# Designing a minibinder against a pyridoxamine 5'-phosphate oxidase family protein

The target was a pyridoxamine 5'-phosphate oxidase family protein from Paraglaciecola sp.

Target sequence: MYTSSFRASIFYTKTDNRIAEGGPAMAQFSSLDHNFFACISGLLVKETNQEVINRYWSKPVEAWYEKGRDDRSLLMMRFELKSAEMWAVAPSVVEMLKLTSGSTISPAEMGGHQKIAF

Starting binder: LRIYVLIRERNGRIEVEVFIEVDDDDFDFELTFPYRFGDRWHQVRARVRVRRDGRRRRRRVRARAVVV

Predicted structure:
Amino acid sequence: MYTSSFRASIFYTKTDNRIAEGGPAMAQFSSLDHNFFACISGLLVKETNQEVINRYWSKPVEAWYEKGRDDRSLLMMRFELKSAEMWAVAPSVVEMLKLTSGSTISPAEMGGHQKIAF
Amino acid sequence: LRIYVLIRERNGRIEVEVFIEVDDDDFDFELTFPYRFGDRWHQVRARVRVRRDGRRRRRRVRARAVVV
């Protein structure tokens, strides 16, 4: 079951016992048809910009916090992207194989694997 | 692509909401990070399946996460 749940807004505690919350993080994306995968590495860092907090503030989120913006357990983090590794299988690989039957073209040469830095 | 994470410690559990802004259609998403709660390190994993019946260029996606 895949249901959304909502929390936003936001007090950070006064103490810096959250240094570990600003540590490394990894995000993975998969396209629905499995033709594209990405692994994104980065850092979670504390977000203090009120415009960001307001952007994601909504009625469902508001109802989630009994103390609203005074809830001490709230912590907003931004995922700062550092690098990504991506894999793609070109949608036309099957069509190319049909057209080049008997050729030396391999699926790996038709697809892609890329690393990027942000 | 923008990813924000709201972290809350409640009832002895770590609760996470993820907000994703991306110019893409349907996808599966997973965010993994270590988080210290109590005296222990936990590996938090937030998973989202994003499926669309609309045509928005950017979306905010929210997910419930559990400690794994």

All structures and binding outcomes here were predicted by computer, and none was measured.

## The binder's third strand

The first mutant, L31F with G38R, was predicted to bind far worse than the starting design. Binder Leu31, on strand 3, had rested against target Ala27 and Phe79, while Gly38 lay in a loop with no lasting contact. The mutant could not be placed reliably on the target, so its contacts offered no explanation.

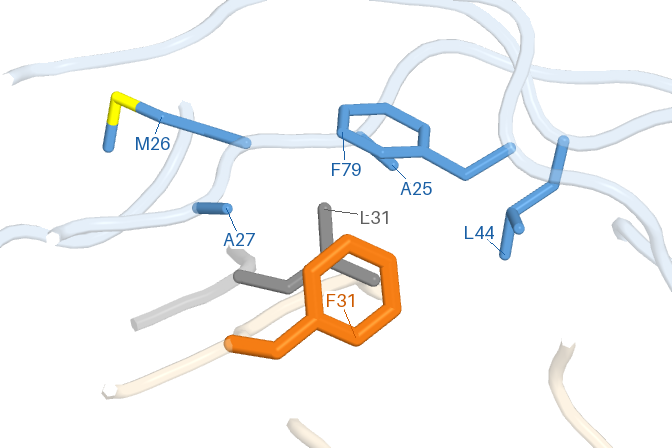
L31F is shown near target Ala25, Met26, Ala27, Leu44 and Phe79, with the old side chain gray, the new one orange and target residues blue. In every panel, a dashed line is a polar contact in that particular model; the text counts only contacts that most of the models share.

With T32D and R36F, predicted affinity fell sharply. Binder Thr32 had formed a backbone hydrogen bond with target Met26, and Arg36 had only grazed target Glu21. No dependable pose emerged. Aspartate suits β-strands less than threonine does, which may have disturbed the pairing, though neither edit was isolated.

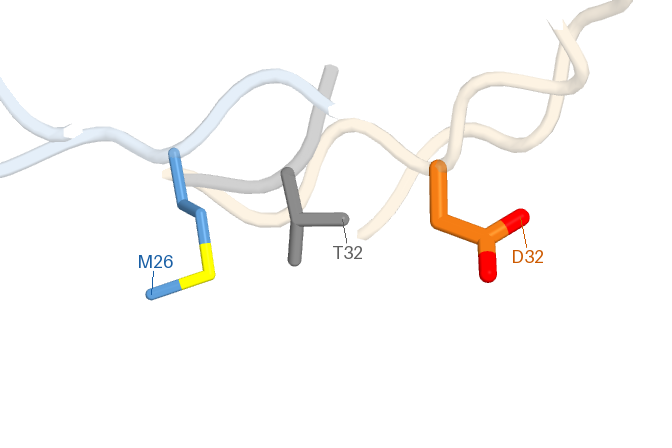
T32D is shown beside target Met26, with the mutant laid onto the earlier pose.

Y35F with R36F was predicted to weaken binding greatly. At the end of strand 3, binder Tyr35 and Arg36 had merely brushed target Arg18 and Glu21, respectively. Such faint contacts did not explain why the mutant lacked a credible pose.

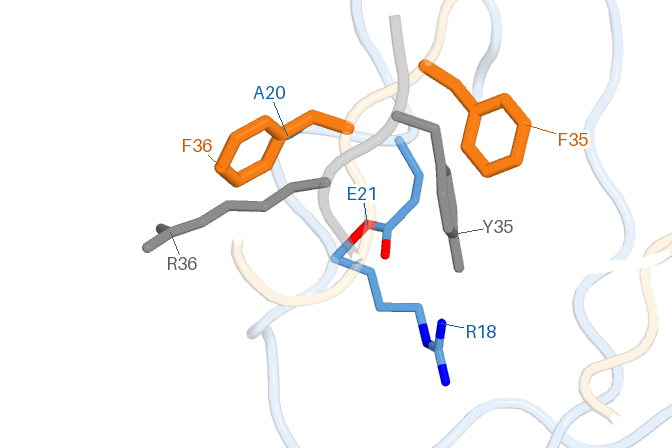
Y35F and R36F are overlaid on the earlier pose near target Arg18, Ala20 and Glu21.

E30D and T32V made the modelled interface deteriorate severely, leaving no reliable pose. Binder Glu30 and Thr32 had paired through their backbones with target Gln28 and Met26. Valine generally suits strands, so aspartate was a plausible cause, but the two effects could not be separated.

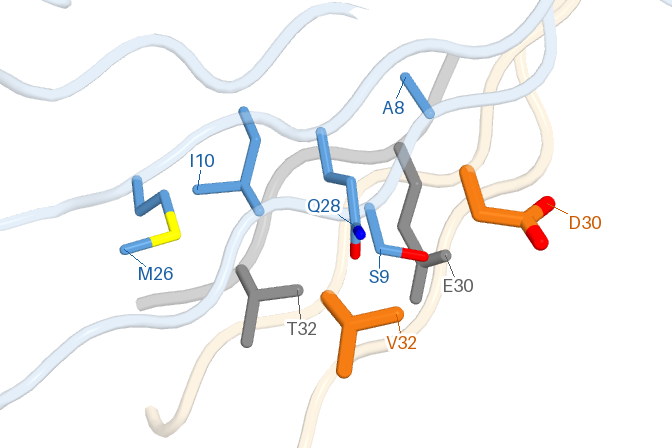
E30D and T32V appear with target Ala8, Ser9, Ile10, Met26 and Gln28.

## Binder loops and neighbouring strands

Predicted affinity was lower with D28N and R64I. On strand 3, binder Asn28 kept the backbone bond to target Ser30, but on strand 5, Ile64 lost the arginine's hydrogen bond and packing with target Ser5. The binder shifted, and its Arg60 exchanged target Arg55 and Tyr56 for Ser58. These losses may have contributed.

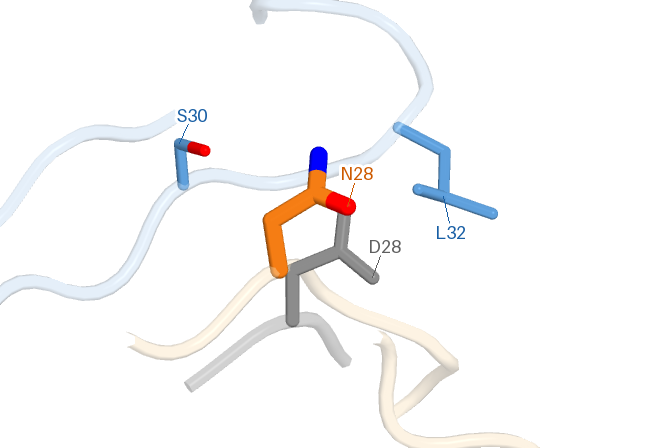
D28N is shown with target Ser30 and Leu32.

Predicted affinity was higher with D24L and L31F. Binder Asp24, in the loop before strand 3, had made no lasting contact, whereas Leu24 lay against target Phe29, Glu95, Lys98 and Leu99. Binder Phe31 kept the leucine's contacts with target Ala27 and Phe79 and added Ala25, Met26 and Leu44. Binder Val22 also reached target Phe29. Both edits plausibly buried more nonpolar surface, though neither could be credited alone. This mutant became the parent sequence.

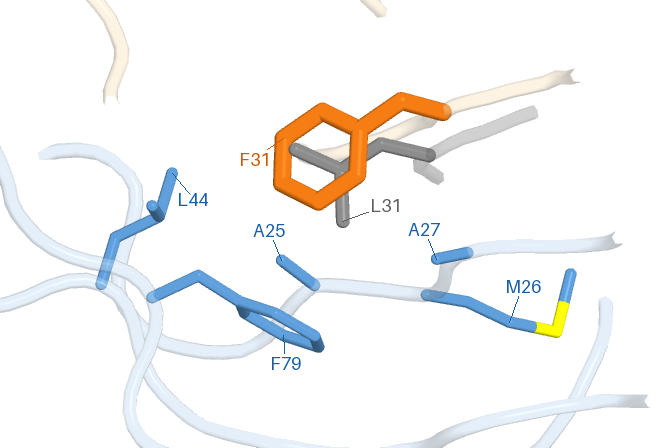
L31F is shown among target Ala25, Met26, Ala27, Leu44 and Phe79.

The mutant carrying F19L and D25W was predicted to bind much worse than its parent. Binder Phe19, on strand 2, had touched target Tyr56 and Val61, while the smaller leucine met Pro60 instead. In the loop, Trp25 found no steady partner where Asp25 had skimmed target Lys98. The pose moved, and binder Ile3 lost its backbone bond to target Phe79, suggesting that the disruption spread to strand 1.

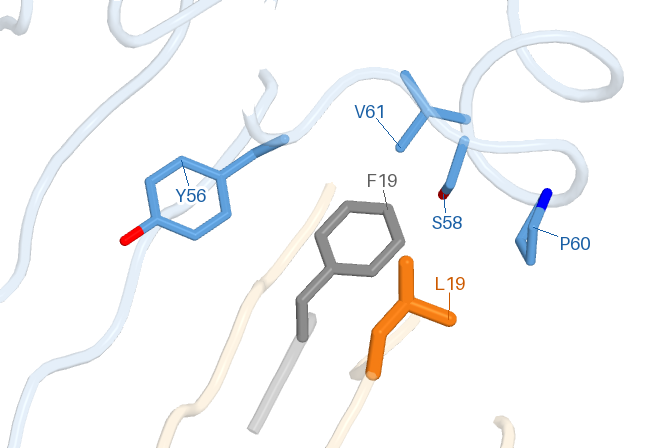
F19L appears with target Tyr56, Ser58, Pro60 and Val61.

P34N with R36F was predicted to weaken binding substantially. Binder Pro34 had sat against target Pro24, and Arg36 had no steady contact. In a shifted pose, Asn34 made backbone bonds to target Ile10 and Tyr12, and Phe36 also bonded to Tyr12. Binder Leu1, Val22 and Leu24 all left target Phe29. Replacing proline frees a backbone NH, which may have encouraged a competing strand pairing.

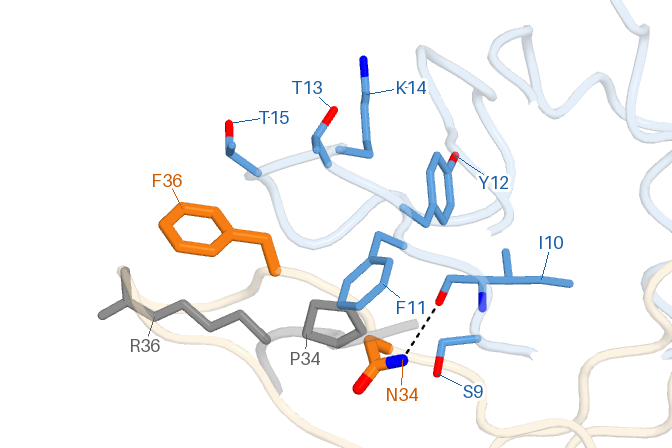
P34N and R36F are shown along target Ser9 to Thr15, with the old binder laid onto the new pose.

## Around target Trp64 and the loop after strand 3

Predicted affinity fell steeply with R8K and F29W. Binder Arg8, on strand 1, had hydrogen-bonded to the backbone of target Trp64 and touched Tyr65, while binder Phe29 had met the target's own Phe29. Lysine's shorter reach or tryptophan's bulk might have mattered, but there was no trustworthy pose to check.

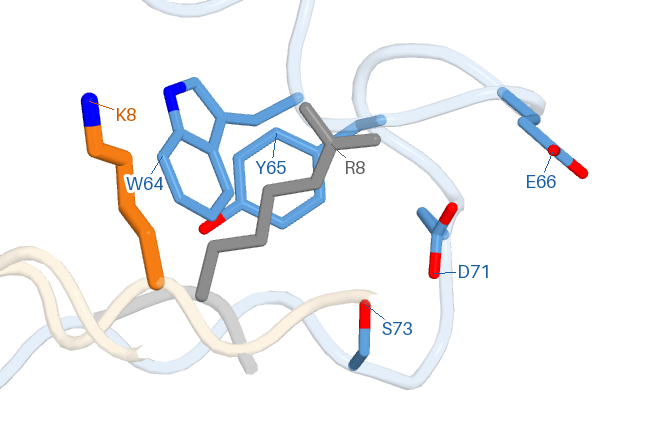
R8K is shown near target Trp64, Tyr65, Glu66, Asp71 and Ser73.

With E17Q and G38R, the modelled interface improved. On strand 2, binder Glu17 had touched only target Trp64. Gln17 kept that contact, added Pro60 and Val61, and hydrogen-bonded to the Pro60 backbone. An amide can donate a hydrogen bond to a carbonyl where a carboxylate cannot, a plausible but unisolated reason for the gain. Binder Arg38 made no steady contact, and as the pose shifted, Leu24 left target Lys98.

Both edits entered the parent sequence. It now held L31F and G38R, the pair that had fared badly at first, so their effect apparently depended on the other residues present.

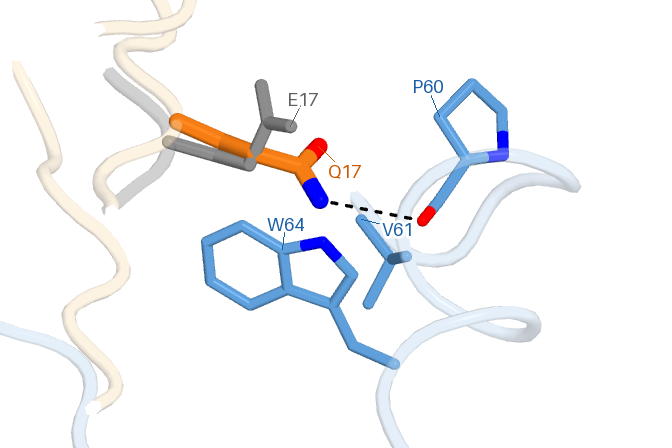
E17Q is shown with target Pro60, Val61 and Trp64.

R36F with D39G left predicted affinity essentially unchanged. Binder Arg36 had only brushed target Arg18 and Ile19, and neither Phe36 nor either residue at loop position 39 engaged the target steadily. Phenylalanine at 36 thus seemed tolerable in this setting, but the edits were not kept.

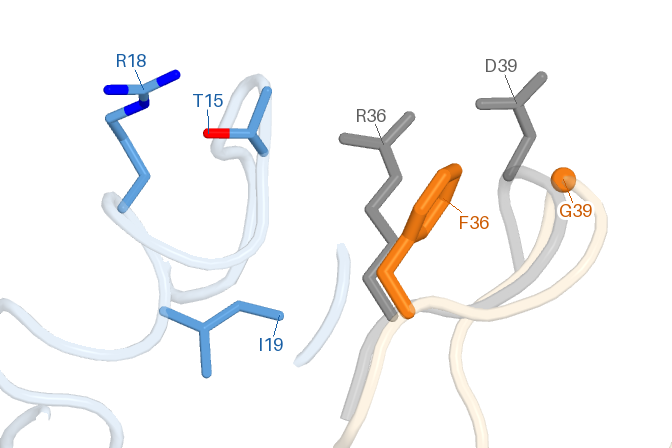
R36F and D39G appear with target Thr15, Arg18 and Ile19.

## Strands 2 and 3 and the surface near target Phe29

E9F with F27E was predicted to bind far worse than the parent sequence. Binder position 9, on strand 1, had no lasting contact before or after. On strand 3, Phe27 had leaned on target Phe29, whereas Glu27 bonded to the backbone of target Ser31 and lay near the like-charged Glu95. The binder moved, and its Ile20, Val22 and Leu24 also left target Phe29. Lost nonpolar contact and charge repulsion probably outweighed the new hydrogen bonds.

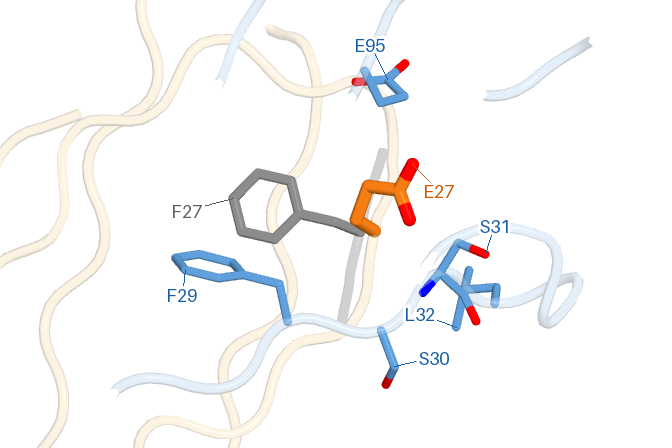
F27E is shown with target Phe29, Ser30, Ser31, Leu32 and Glu95.

P34N and Y35F gave a much lower predicted affinity. Binder Pro34 and Tyr35 had contacted target Pro24 and Ile19. Asn34 instead paired with target Ile10 and Tyr12, Phe35 only grazed Tyr12, and several contacts with target Phe29 disappeared. Both mutants containing P34N rearranged in this way, which suggested that the proline helped hold the original pose.

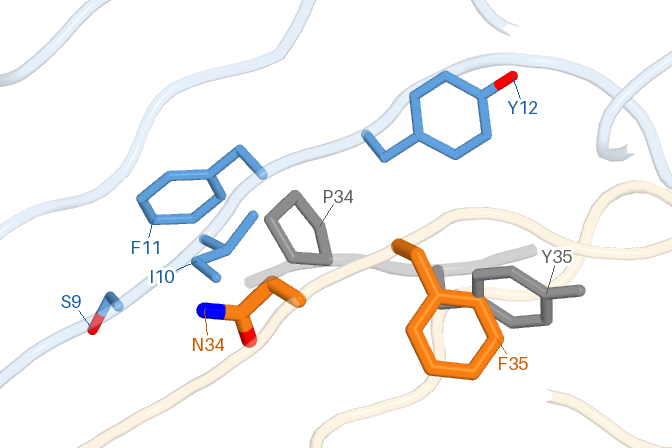
P34N and Y35F are shown along target Ser9 to Tyr12, with the old binder laid onto the new pose.

With E21R and L24F, the modelled interface deteriorated greatly, and no convincing pose remained. Binder Glu21, on strand 2, had formed a salt bridge with target Arg55 and a hydrogen bond with Tyr56. Arginine would probably have repelled Arg55. Phenylalanine might also have fitted poorly where binder Leu24 had met target Phe29, Glu95 and Leu99.

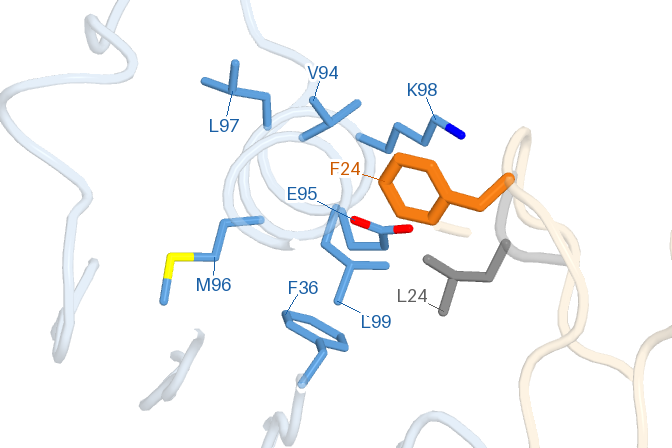
L24F is overlaid on the earlier pose near target Phe36 and Val94 to Leu99.

L24M with F31W was predicted to weaken binding markedly. In an altered pose, binder Met24 kept target Leu99 but traded Phe29 and Glu95 for Phe36. Binder Trp31 retained target Ala27, Leu44 and Phe79 but lost Ala25 and Met26. Both replacements were hydrophobic, so shape appeared to matter at one or both sites.

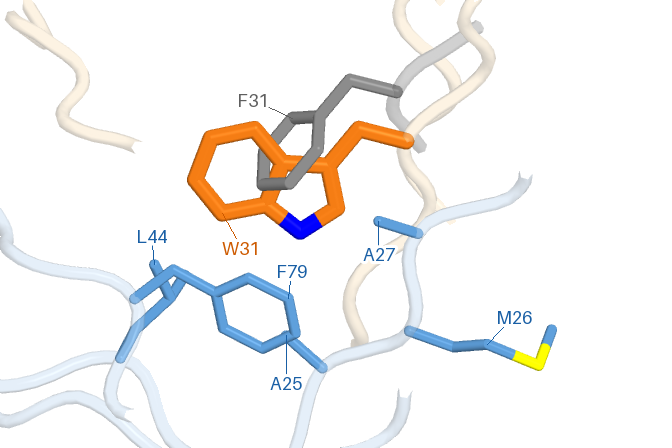
F31W is shown among target Ala25, Met26, Ala27, Leu44 and Phe79.

Predicted affinity fell with Q17E and E30D. The pose shifted, and binder Glu17 touched only target Trp64, giving up Val61 and the hydrogen bond and packing with Pro60. Binder Asp30 preserved the backbone bond to target Gln28. This fitted a useful role for the Gln17 amide, although a cost from Asp30 could not be excluded.

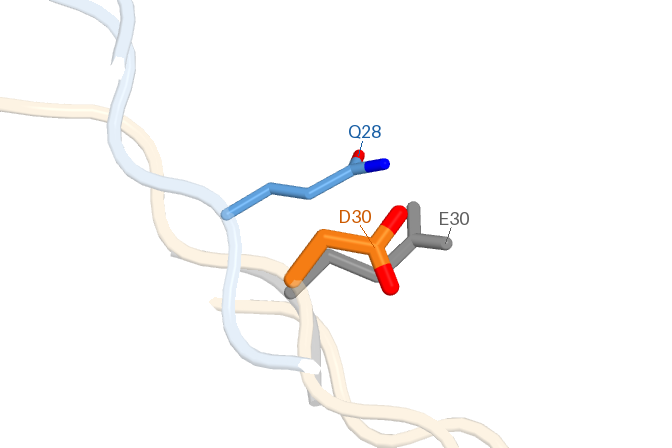
E30D is shown beside target Gln28.

## The whole interface

The best design carried E17Q, D24L, L31F and G38R, and was predicted to bind far better than the starting design, with a confidently modelled interface.

Final binder: LRIYVLIRERNGRIEVQVFIEVDLDDFDFEFTFPYRFRDRWHQVRARVRVRRDGRRRRRRVRARAVVV

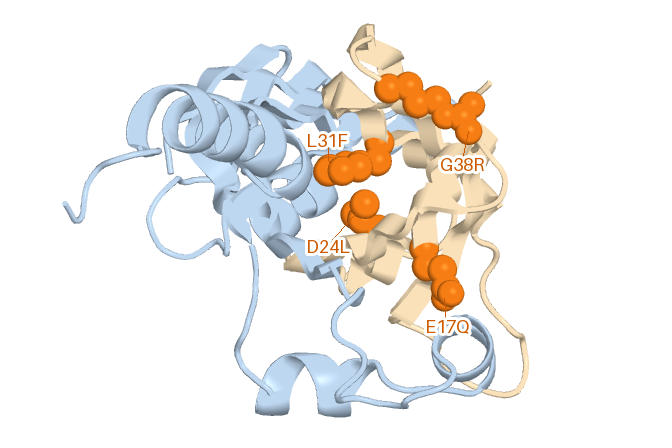
The final complex is shown with the target pale blue, the binder pale orange and the side chains that differ from the start as orange spheres.

The predictions favored a binder that paired backbones along two target strands. Binder Ile3, Val5 and Ile7 bonded to target Phe79, Met77 and Leu75, while binder Asp28, Glu30 and Thr32 bonded to target Ser30, Gln28 and Met26.

On that framework, they favored well-fitted nonpolar side chains: binder Leu24, Phe27 and Phe29 around target Phe29, binder Phe31 against target Leu44 and Phe79, and binder Phe19 against target Tyr56 and Val61. The preferred polar groups had specific partners, with an amide at binder position 17 for the target Pro60 backbone and an acid at 21 for target Arg55.

Because the edits came in pairs, the lessons for single positions remained inferences. The predictions argued against replacing binder Pro34, putting aspartate at 30 or 32, placing a positive charge at 21 or a negative one at 27, and enlarging 29 or 31 to tryptophan. They also disfavored new hydrogen bonds that came at the expense of the nonpolar cluster around target Phe29.